# Design review: a minibinder against dipeptidase PepE

The target is dipeptidase PepE, represented by a sequence that may cover only one domain of it. The binder is a helical miniprotein of 72 residues.

Target sequence: MKALLGSGGIGTQERRTMYRALMAEHFSGCKRVVFVPFAGHDHDGYTNRMREYAGDSDYELIGLHEFDDHLTAIESMDGIYVGGGNTWLLVRELHERGLIEPIREAILERGIPYAGVSAGSNAACPTMQTTNDMPITLVPSFETFNIIPFQINPHYHPGGIWFRESEEGDFEKHFGETRARRISEYHETHDLPVIGLYEGSFLRCENGRHELLGNKAAIIRKGEEVFTVNPGVILSDELTIL

Starting binder: SLMNDFMVKVERLTKEAKAKGMSAQEFVRRANELLAEIKAKDGSIDVHELNDDVARYAAYHGGMNYFDLTMA

Predicted starting complex, target first:
């Protein structure tokens, strides 16, 4: 199993350059990679934008929506890239189109590389339940691809929004609801570790090795204090039930 | 302070963006100009963390879609 699982925050030149390098390495040897745009509504526009982000890469991105037979398309592709957007919309589309099991099998049995960003990282987890996204639609099931044995919270931050009380006052950073507090509610009824990926972070997963790249991440385990890890580490016990 | 002056400019940009229906790509382009300006004045600034703060500010106060901002 090979997976590259990103948060967001690739809109800066430096992060876009890193993203392109990571994707090119991850899909090395791939000619055609299917792009799954179903977390958004403008499938053609989204697919074209992701082709631009790929730049001069040796692989071609082909939108899954461009095929009449999605299962045959998946069987013919060298890699899978699931884009971000709204996770509720993505998961509904994946279930209604019958894509959960075929994509899981392509990754786990055929061993083709998977990449996901934002909602696409949530889709790699056992369930979608650690998304931040508004529940704009009903899903048939919370089950996702289950290619990793832990949960991801993308777009993680420790809290704080700049605010000032008056136009004549100074700005201050005020903490409100934190991602960790929201994830503590998940842990009231579930036990899996959660990794909070800061913007610009990627988790590169291969054969049980989970390498943190780009930016830091928060490790959130049931009943334990949240702690932060820096990029460059290999995570193992941090992402298991202890 | 430099940070306060920066945030005043971000506030003004956010209000303009809301009033005019500014695209995420245009907002990010304008925000990056502000980030380059403050970085030039204080090289110790972590522009990536500040960029992420600006995106959260614009989503919360300006009603912009956060995913679009981080992917623009």
């Amino acid at each position: 199993m090979k997976a590259l699982l990103g948060s967001g925050g690739i809109g800066t030149q430096e992060r876009r350059t890193m993203y392109r390098a990571l994707m090119a390495e991850h899909f090395s040897g791939c000619k055609r990679v299917v792009f799954v745009p179903f977390a958004g509504h403008d499938h053609d526009g989204y697919t074209n934008r992701m082709r631009e982000y790929a730049g001069d890469s040796d692989y071609e991105l082909i939108g899954l929506h461009e095929f009449d037979d999605h299962l045959t398309a998946i069987e013919s592709m060298d890699g899978i890239y699931v884009g971000g957007g709204n996770t509720w919309l993505l998961v509904r589309e994946l279930h209604e189109r019958g894509l959960i099991e075929p994509i899981r099998e392509a990754i786990l049995e055929r061993g083709i590389p998977y990449a996901g960003v934002s909602a696409g990282s949530n889709a790699a987890c056992p369930t979608m339940q650690t998304t931040n996204d508004m529940p704009i639609t009903l899903v048939p099931s919370f089950e996702t691809f289950n290619i990793i044995p832990f949960q991801i919270n993308p777009h993680y931050h420790p809290g704080g929004i700049w605010f000032r009380e008056s136009e004549e006052g100074d700005f201050e950073k005020h903490f409100g609801e934190t991602r960790a507090r929201r994830i503590s509610e998940y842990h009231e009824t579930h036990d899996l570790p959660v990794i909070g990926l800061y913007e610009g972070s990627f988790l590169r997963c291969e054969n049980g090795r989970h390498e943190l790249l780009g930016n830091k991440a928060a490790i959130i385990r049931k009943g334990e204090e949240v702690f932060t890890v820096n990029p460059g580490v290999i995570l193992s016990d941090e992402l298991t039930i202890l | 302070s430099l940070m306060n002056d920066f945030m005043v400019k971000v506030e003004r940009l956010t209000k303009e963006a809301k009033a005019k229906g500014m695209s995420a790509q245009e907002f990010v382009r304008r925000a990056n100009e502000l980030l380059a300006e403050i970085k030039a004045k204080d090289g110790s600034i972590d522009v990536h963390e500040l960029n992420d703060d600006v995106a959260r500010y614009a989503a919360y106060h300006g009603g912009m879609n956060y995913f679009d901002l981080t992917m623009a």

The site is built largely from target loops. A glycine-rich stretch from G8 to T12 leads into a helix bearing E14, R15 and R16, with G84, G85, S118, H155 and E199 also facing the binder. Another part of the site offers the aromatic rings of W162 and F171, bordered by R164 and K173. The binder's helix 1 lies on those rings, helix 3 spans from them to R15, and helix 4 meets the glycine-rich stretch.

All structures and binding changes here are computed, and none is measured. Each trial mutates the template, meaning the best design so far, and is compared with it.

## Helices 1 and 3, from R15 to the aromatic patch

Trial 1 makes D52W, which is predicted to perform worse against the target than the template. The binder's D52 forms a salt bridge with target R15 and rests against E199. The tryptophan variant has no reliable modelled pose, so its contacts cannot be read. Replacing a small anion with a large neutral ring plausibly costs the charge pairing and crowds a polar spot.

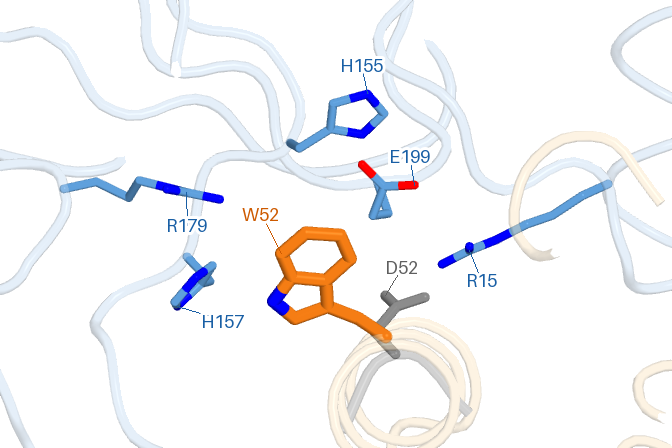
D52W beside target R15, H155, H157, R179 and E199, with the old side chain gray, the new one orange and target residues blue. Each close-up shows one of several predicted models, with close polar atoms joined by dashes; only those that persist from model to model count as bonds in the text.

Trial 2, V8A/E11Q, leaves predicted binding about where it was. The binder's V8 lies against target F171, which alanine only grazes. Q11 keeps the contact that E11 makes with F171 and trades the salt bridge to target R164 for a hydrogen bond. A neutral partner seems enough for that arginine, but the template stays as it is.

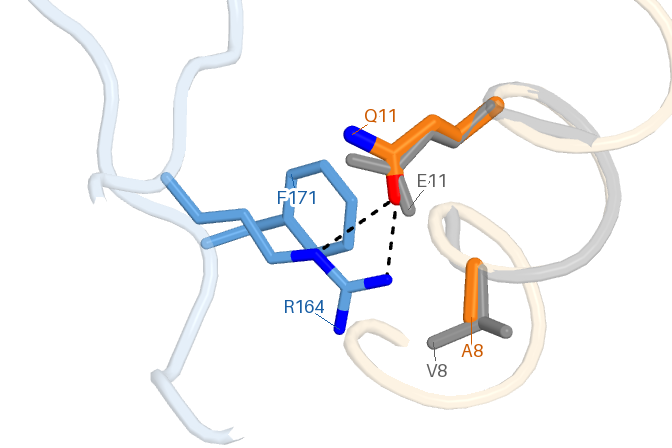
V8A/E11Q with target R164 and F171.

In trial 3, H48W/R56Q is predicted to leave a poorer binder. Like the histidine, W48 hydrogen-bonds to target E14 and touches R15, and it also reaches M18, G200, G214 and N215. Q56 stays against target H157 while removing a positive charge close to K173. Both changes look helpful, and the only contact lost elsewhere is between binder F67 and target S118. The contacts do not readily explain the decline, and neither mutation is tested alone.

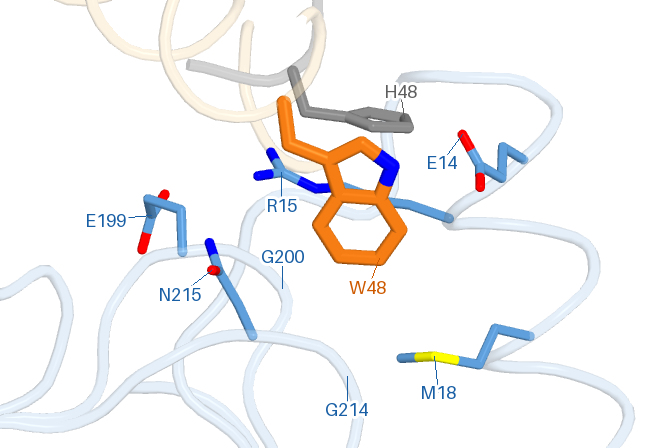
H48W with target E14, R15, M18, G200, G214 and N215.

In trial 4, the M7W/H48N variant is predicted to recognize the target better. W7 lies against target W162 and F171 as the methionine does, but offers them a broad aromatic face. N48 keeps the hydrogen bond to target E14 and the contact with R15, and its amide also bonds to T12.

Elsewhere, binder N32 gains a hydrogen bond to the backbone of target G11, while binder T70 loses its backbone bond there and picks up contact with G8. Binder Y60 leaves target I161. Better aromatic packing and a better polar fit are both plausible causes, and they cannot be separated. Both mutations enter the template.

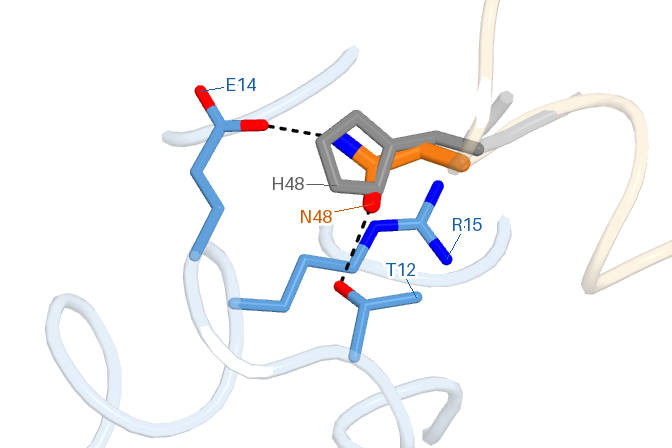
H48N with target T12, E14 and R15.

Under D53N/F67T, in trial 5, predicted affinity goes down. The binder's D53 accepts a hydrogen bond from target W162 and forms a salt bridge with K173. Asparagine keeps neither and merely rests on W162. The binder's F67 covers target Y46, G84, G85 and S118, of which threonine reaches only G85. New contacts from binder R56, Y57 and Y60 to the target stretch between G160 and F163 do not compensate, and either mutation could be responsible.

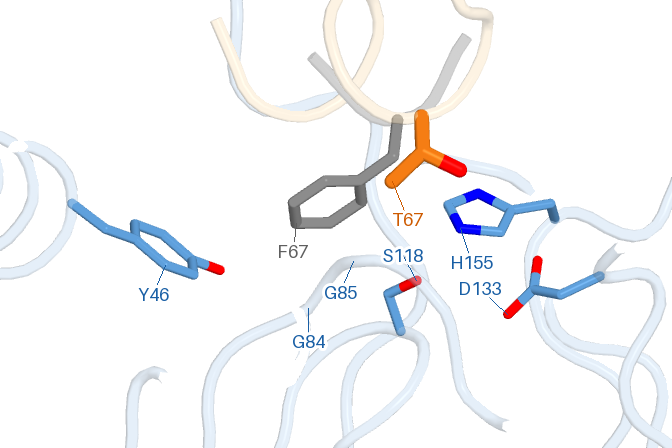
F67T with target Y46, G84, G85, S118, D133 and H155.

Trial 6 makes D53P alone, and this form is predicted to perform far worse than the template. Proline gives up the bonds to target W162 and K173 and hardly reaches the tryptophan. It also lacks the backbone NH that a helix needs, and the effects spread along helix 3. Binder N48 loses target T12, E14 and R15, and binder D52 comes close to the like charge of E199, although N51 gains a bond to R15. The loss probably reflects a disturbed helix as well as the missing carboxylate.

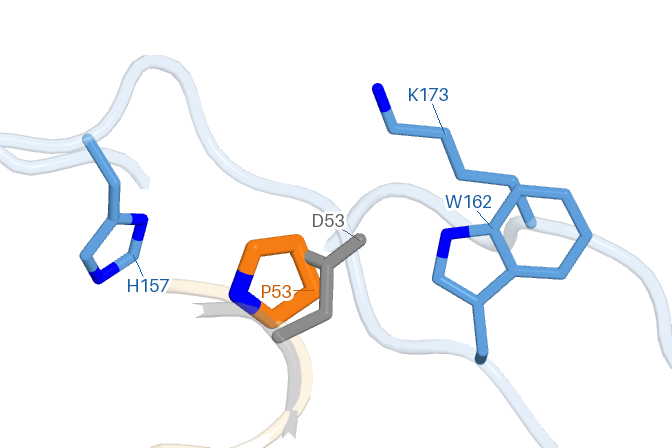
D53P with target H157, W162 and K173.

## Along the glycine-rich loop and the edges of the site

Trial 7, E11D/M71A, lowers predicted binding. D11 retains the salt bridge to target R164 and the contact with F171, but binder K15 now sits near R164, pairing like charges. A71 still touches target I10, though its backbone hydrogen bond to target Y53 gives way to simple contact. Nearby, binder F67 slips off Y46 and G84, and Y66 stops packing against E199. Despite new hydrogen bonds from binder N4 and A72, helix 4 seems less well seated. The charge repulsion is an equally possible cause.

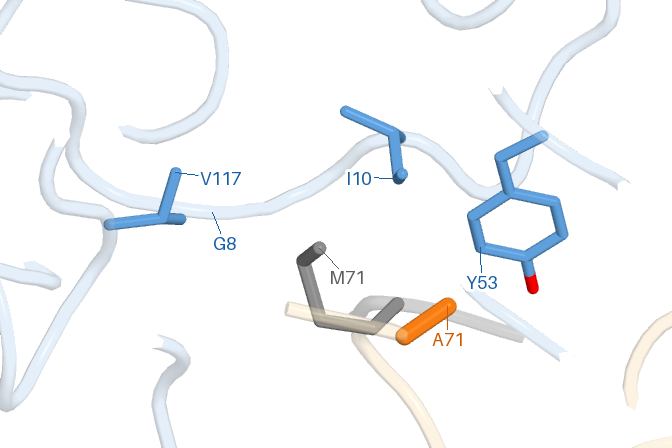
M71A with target G8, I10, Y53 and V117.

In trial 8, N51H is predicted to make a better binder. The asparagine in helix 3 touches only target T12, whereas histidine covers G11 as well. Glycine leaves the backbone exposed, and a flat ring can plausibly lie closely against it. The gain belongs to this single mutation, and H51 joins the template.

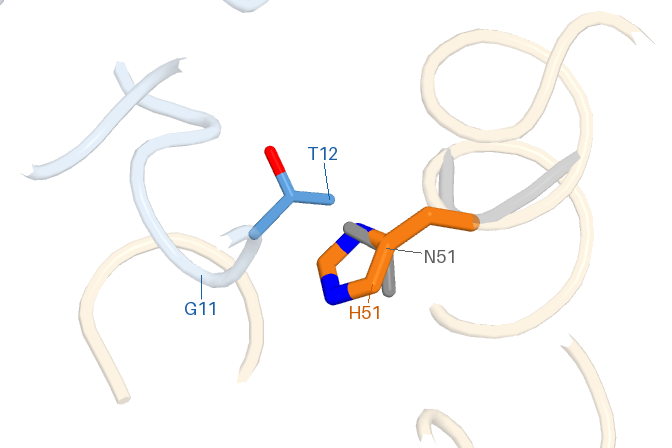
N51H with target G11 and T12.

In the K15H variant of trial 9, predicted recognition is unchanged. The binder's K15 forms a salt bridge with target E167 in the starting design, but in the current template it only brushes that residue. Histidine makes no lasting contact. This peripheral position seems to contribute little, and the template keeps lysine.

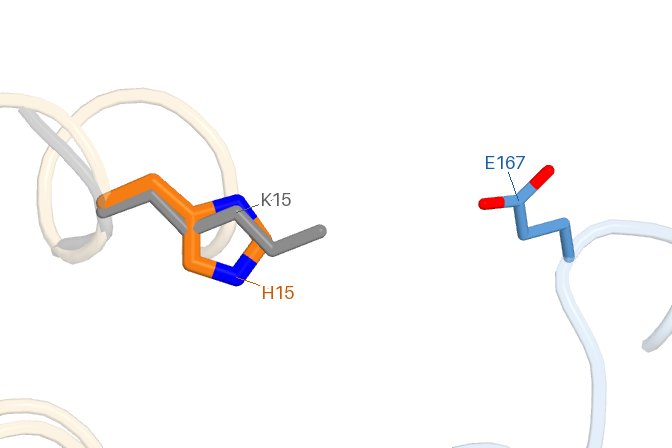
K15H with target E167.

Under S23P/H51F, in trial 10, predicted affinity holds steady. Binder position 23 lies in a loop and makes no stable target contact as either residue. F51 covers target G11 and T12 just as histidine does, while binder V28 gains contact with target G11 and M71 with target G8. That phenylalanine can stand in suggests the flat ring matters more than histidine's polar atoms. Neither mutation is kept.

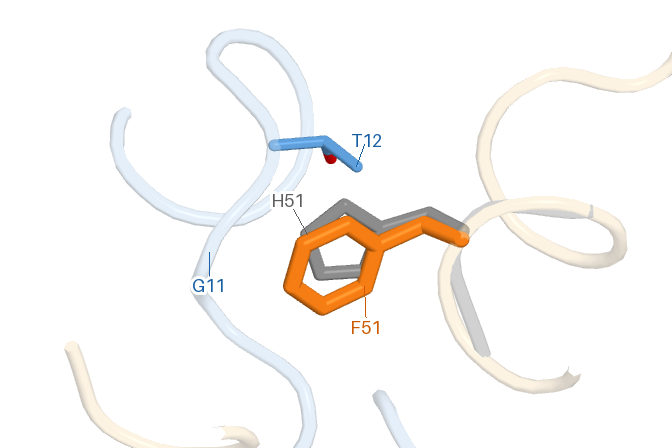
H51F with target G11 and T12.

## Helix 4 and its neighbors

Trial 11 makes V47P/T70I, a form predicted to perform on a par with the template. The binder's V47 has no lasting target contact, and P47 just skims target T12. I70 preserves the backbone hydrogen bonds to target G9 and I10 and the contacts with G8 and E199, and adds packing against G9. The main chain appears to do the work at position 70, which would explain the tolerance. The template is unchanged.

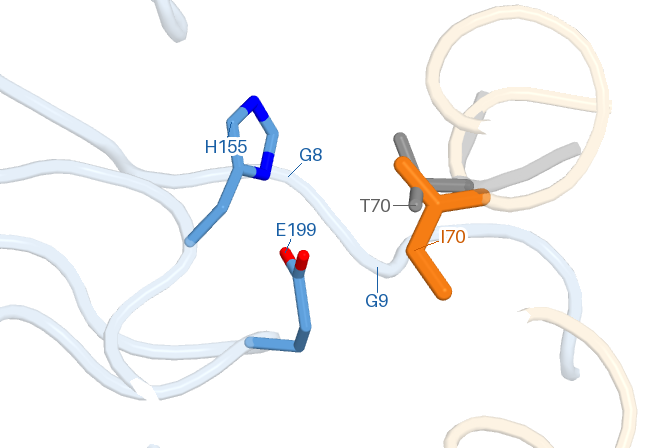
T70I with target G8, G9, H155 and E199.

Trial 12, F67V, produces no clear change in predicted binding and is not adopted. Valine keeps only target G85 from the patch that phenylalanine covers, while binder T70 gains contact with H155. The ring's wide footprint therefore seems dispensable. Threonine has the same reduced footprint in trial 5, which points toward D53N as the cause of that decline, although threonine's polarity could also matter.

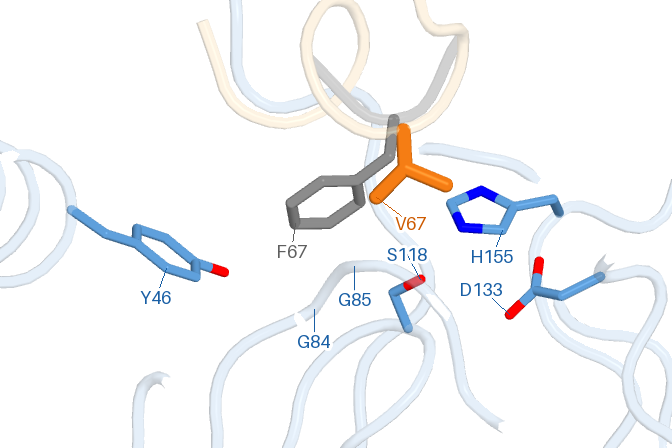
F67V with target Y46, G84, G85, S118, D133 and H155.

In trial 13, T70V is predicted to leave the binder about as good as before. Valine replaces the hydroxyl with a methyl group and keeps the backbone bonds to target G9 and I10 and the contact with E199. It loses target G8, which binder M71 picks up. As with isoleucine, a branched nonpolar side chain appears acceptable, and the template retains threonine.

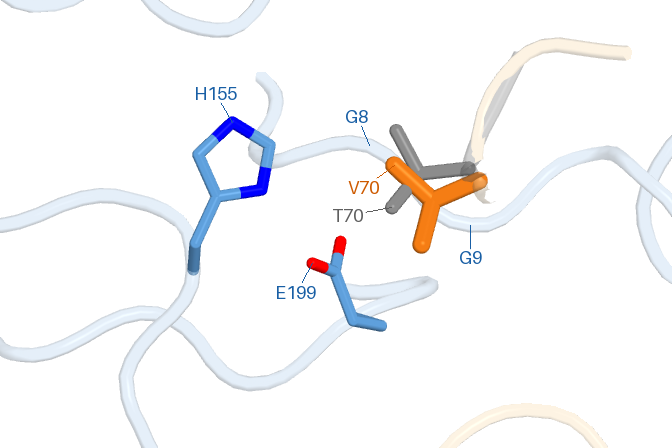
T70V with target G8, G9, H155 and E199.

In trial 14, the E11D/F67Y variant is predicted to recognize the target less well. Y67 stays against target G84, G85 and S118 and forms hydrogen bonds to Y46 and the G84 backbone. D11 again keeps target R164 and F171, and again binder K15 ends up near R164. E11D is common to this decline and that of trial 7, making it a suspect, but it is never tested alone. The cost of stripping water from the tyrosine hydroxyl may also offset its new bonds.

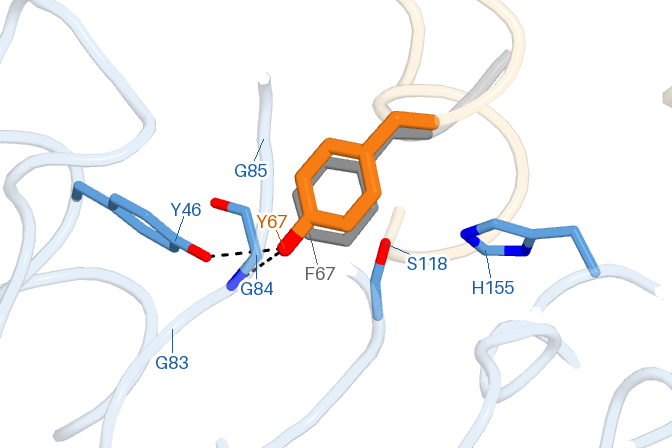
F67Y with target Y46, G83, G84, G85, S118 and H155.

Under A55V/Y60K, in trial 15, predicted affinity goes up. Position 55 in the binder's helix 3 has no stable target contact as either residue. Y60 lies against target I161 in the current template, and lysine scarcely reaches it, so the direct contacts do not explain the gain.

Further away, binder V28 meets target G11, and binder T70 trades its packing on G8 and E199 for hydrogen bonds to E199 and the G9 backbone. The pair may subtly reposition the helices, though neither mutation can be credited separately. Both are carried forward.

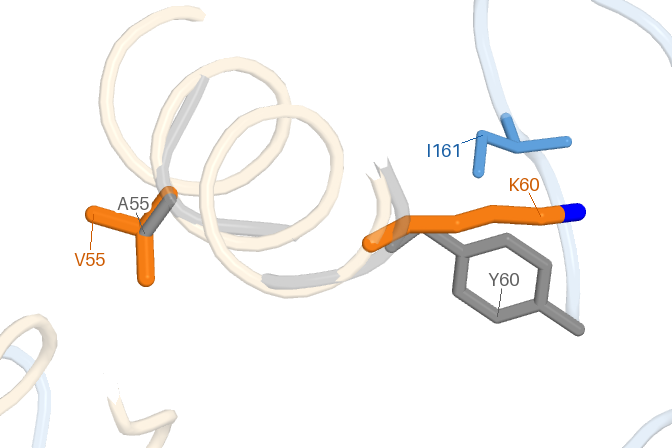
A55V/Y60K with target I161.

Trial 16 makes D52E/A72P, which is predicted to perform far worse than the template. E52 keeps the salt bridge to target R15 and the contact with E199. At the binder's C-terminus, A72 makes backbone hydrogen bonds to target R16 and Y53. Proline keeps the Y53 bond and touches G11 but loses R16, and binder T70 loses its newly gained bonds to G9 and E199. A rigid terminal residue may unseat the tail, or the longer glutamate may fit poorly beside E199. The trial cannot tell these apart.

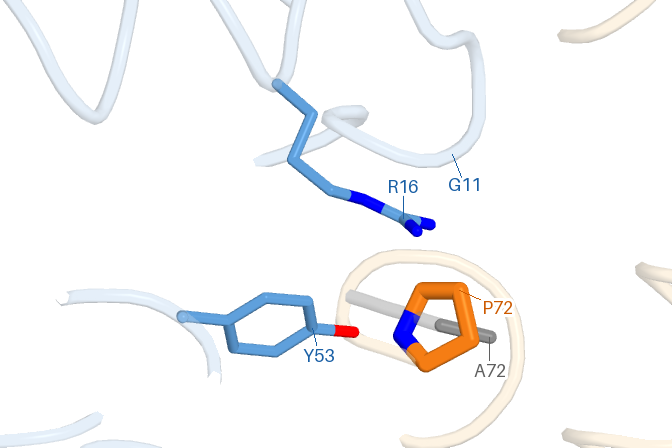
A72P with target G11, R16 and Y53.

## The resulting interface

The best design is the template from trial 15, carrying M7W/H48N/N51H/A55V/Y60K. It is predicted to bind far better than the starting design, with a confidently modelled interface.

Final binder: SLMNDFWVKVERLTKEAKAKGMSAQEFVRRANELLAEIKAKDGSIDVNELHDDVVRYAAKHGGMNYFDLTMA

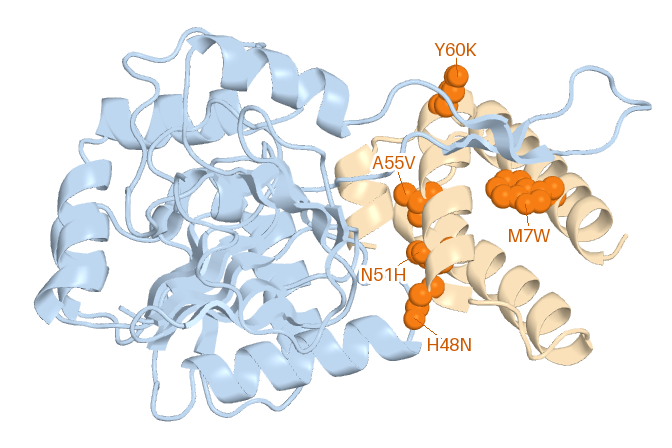
The whole final complex, with the target pale blue, the binder pale orange and side chains that differ from the start as orange spheres.

## What PepE asks of a binder

The predictions favor hydrophobic cover for target W162 and F171, supplied by binder M3, W7, V8 and Y57. They also favor keeping aspartates in helix 3, with D52 facing target R15 and D53 facing W162 and K173. Every variant that changes either one fares worse, though some carry a second mutation.

By the glycine-rich loop, the predictions favor a flat ring at binder position 51, histidine or phenylalanine, over target G11 and T12. A small polar residue at 48, bonding to T12 and E14, is favored in combination with W7. V55 and K60 are likewise supported only as a pair. The binder's tail from 70 to 72 should keep its backbone hydrogen bonds to target G9, I10, R16 and Y53.

There is modelled latitude at binder positions 8, 15, 23 and 47, for glutamine at 11, for valine at 67, and for valine or isoleucine at 70. The clearest things to avoid are proline at 53 and tryptophan at 52. H48W/R56Q, D53N/F67T, D52E/A72P and both pairs containing E11D are also disfavored, and several of these show that added contacts need not improve predicted binding.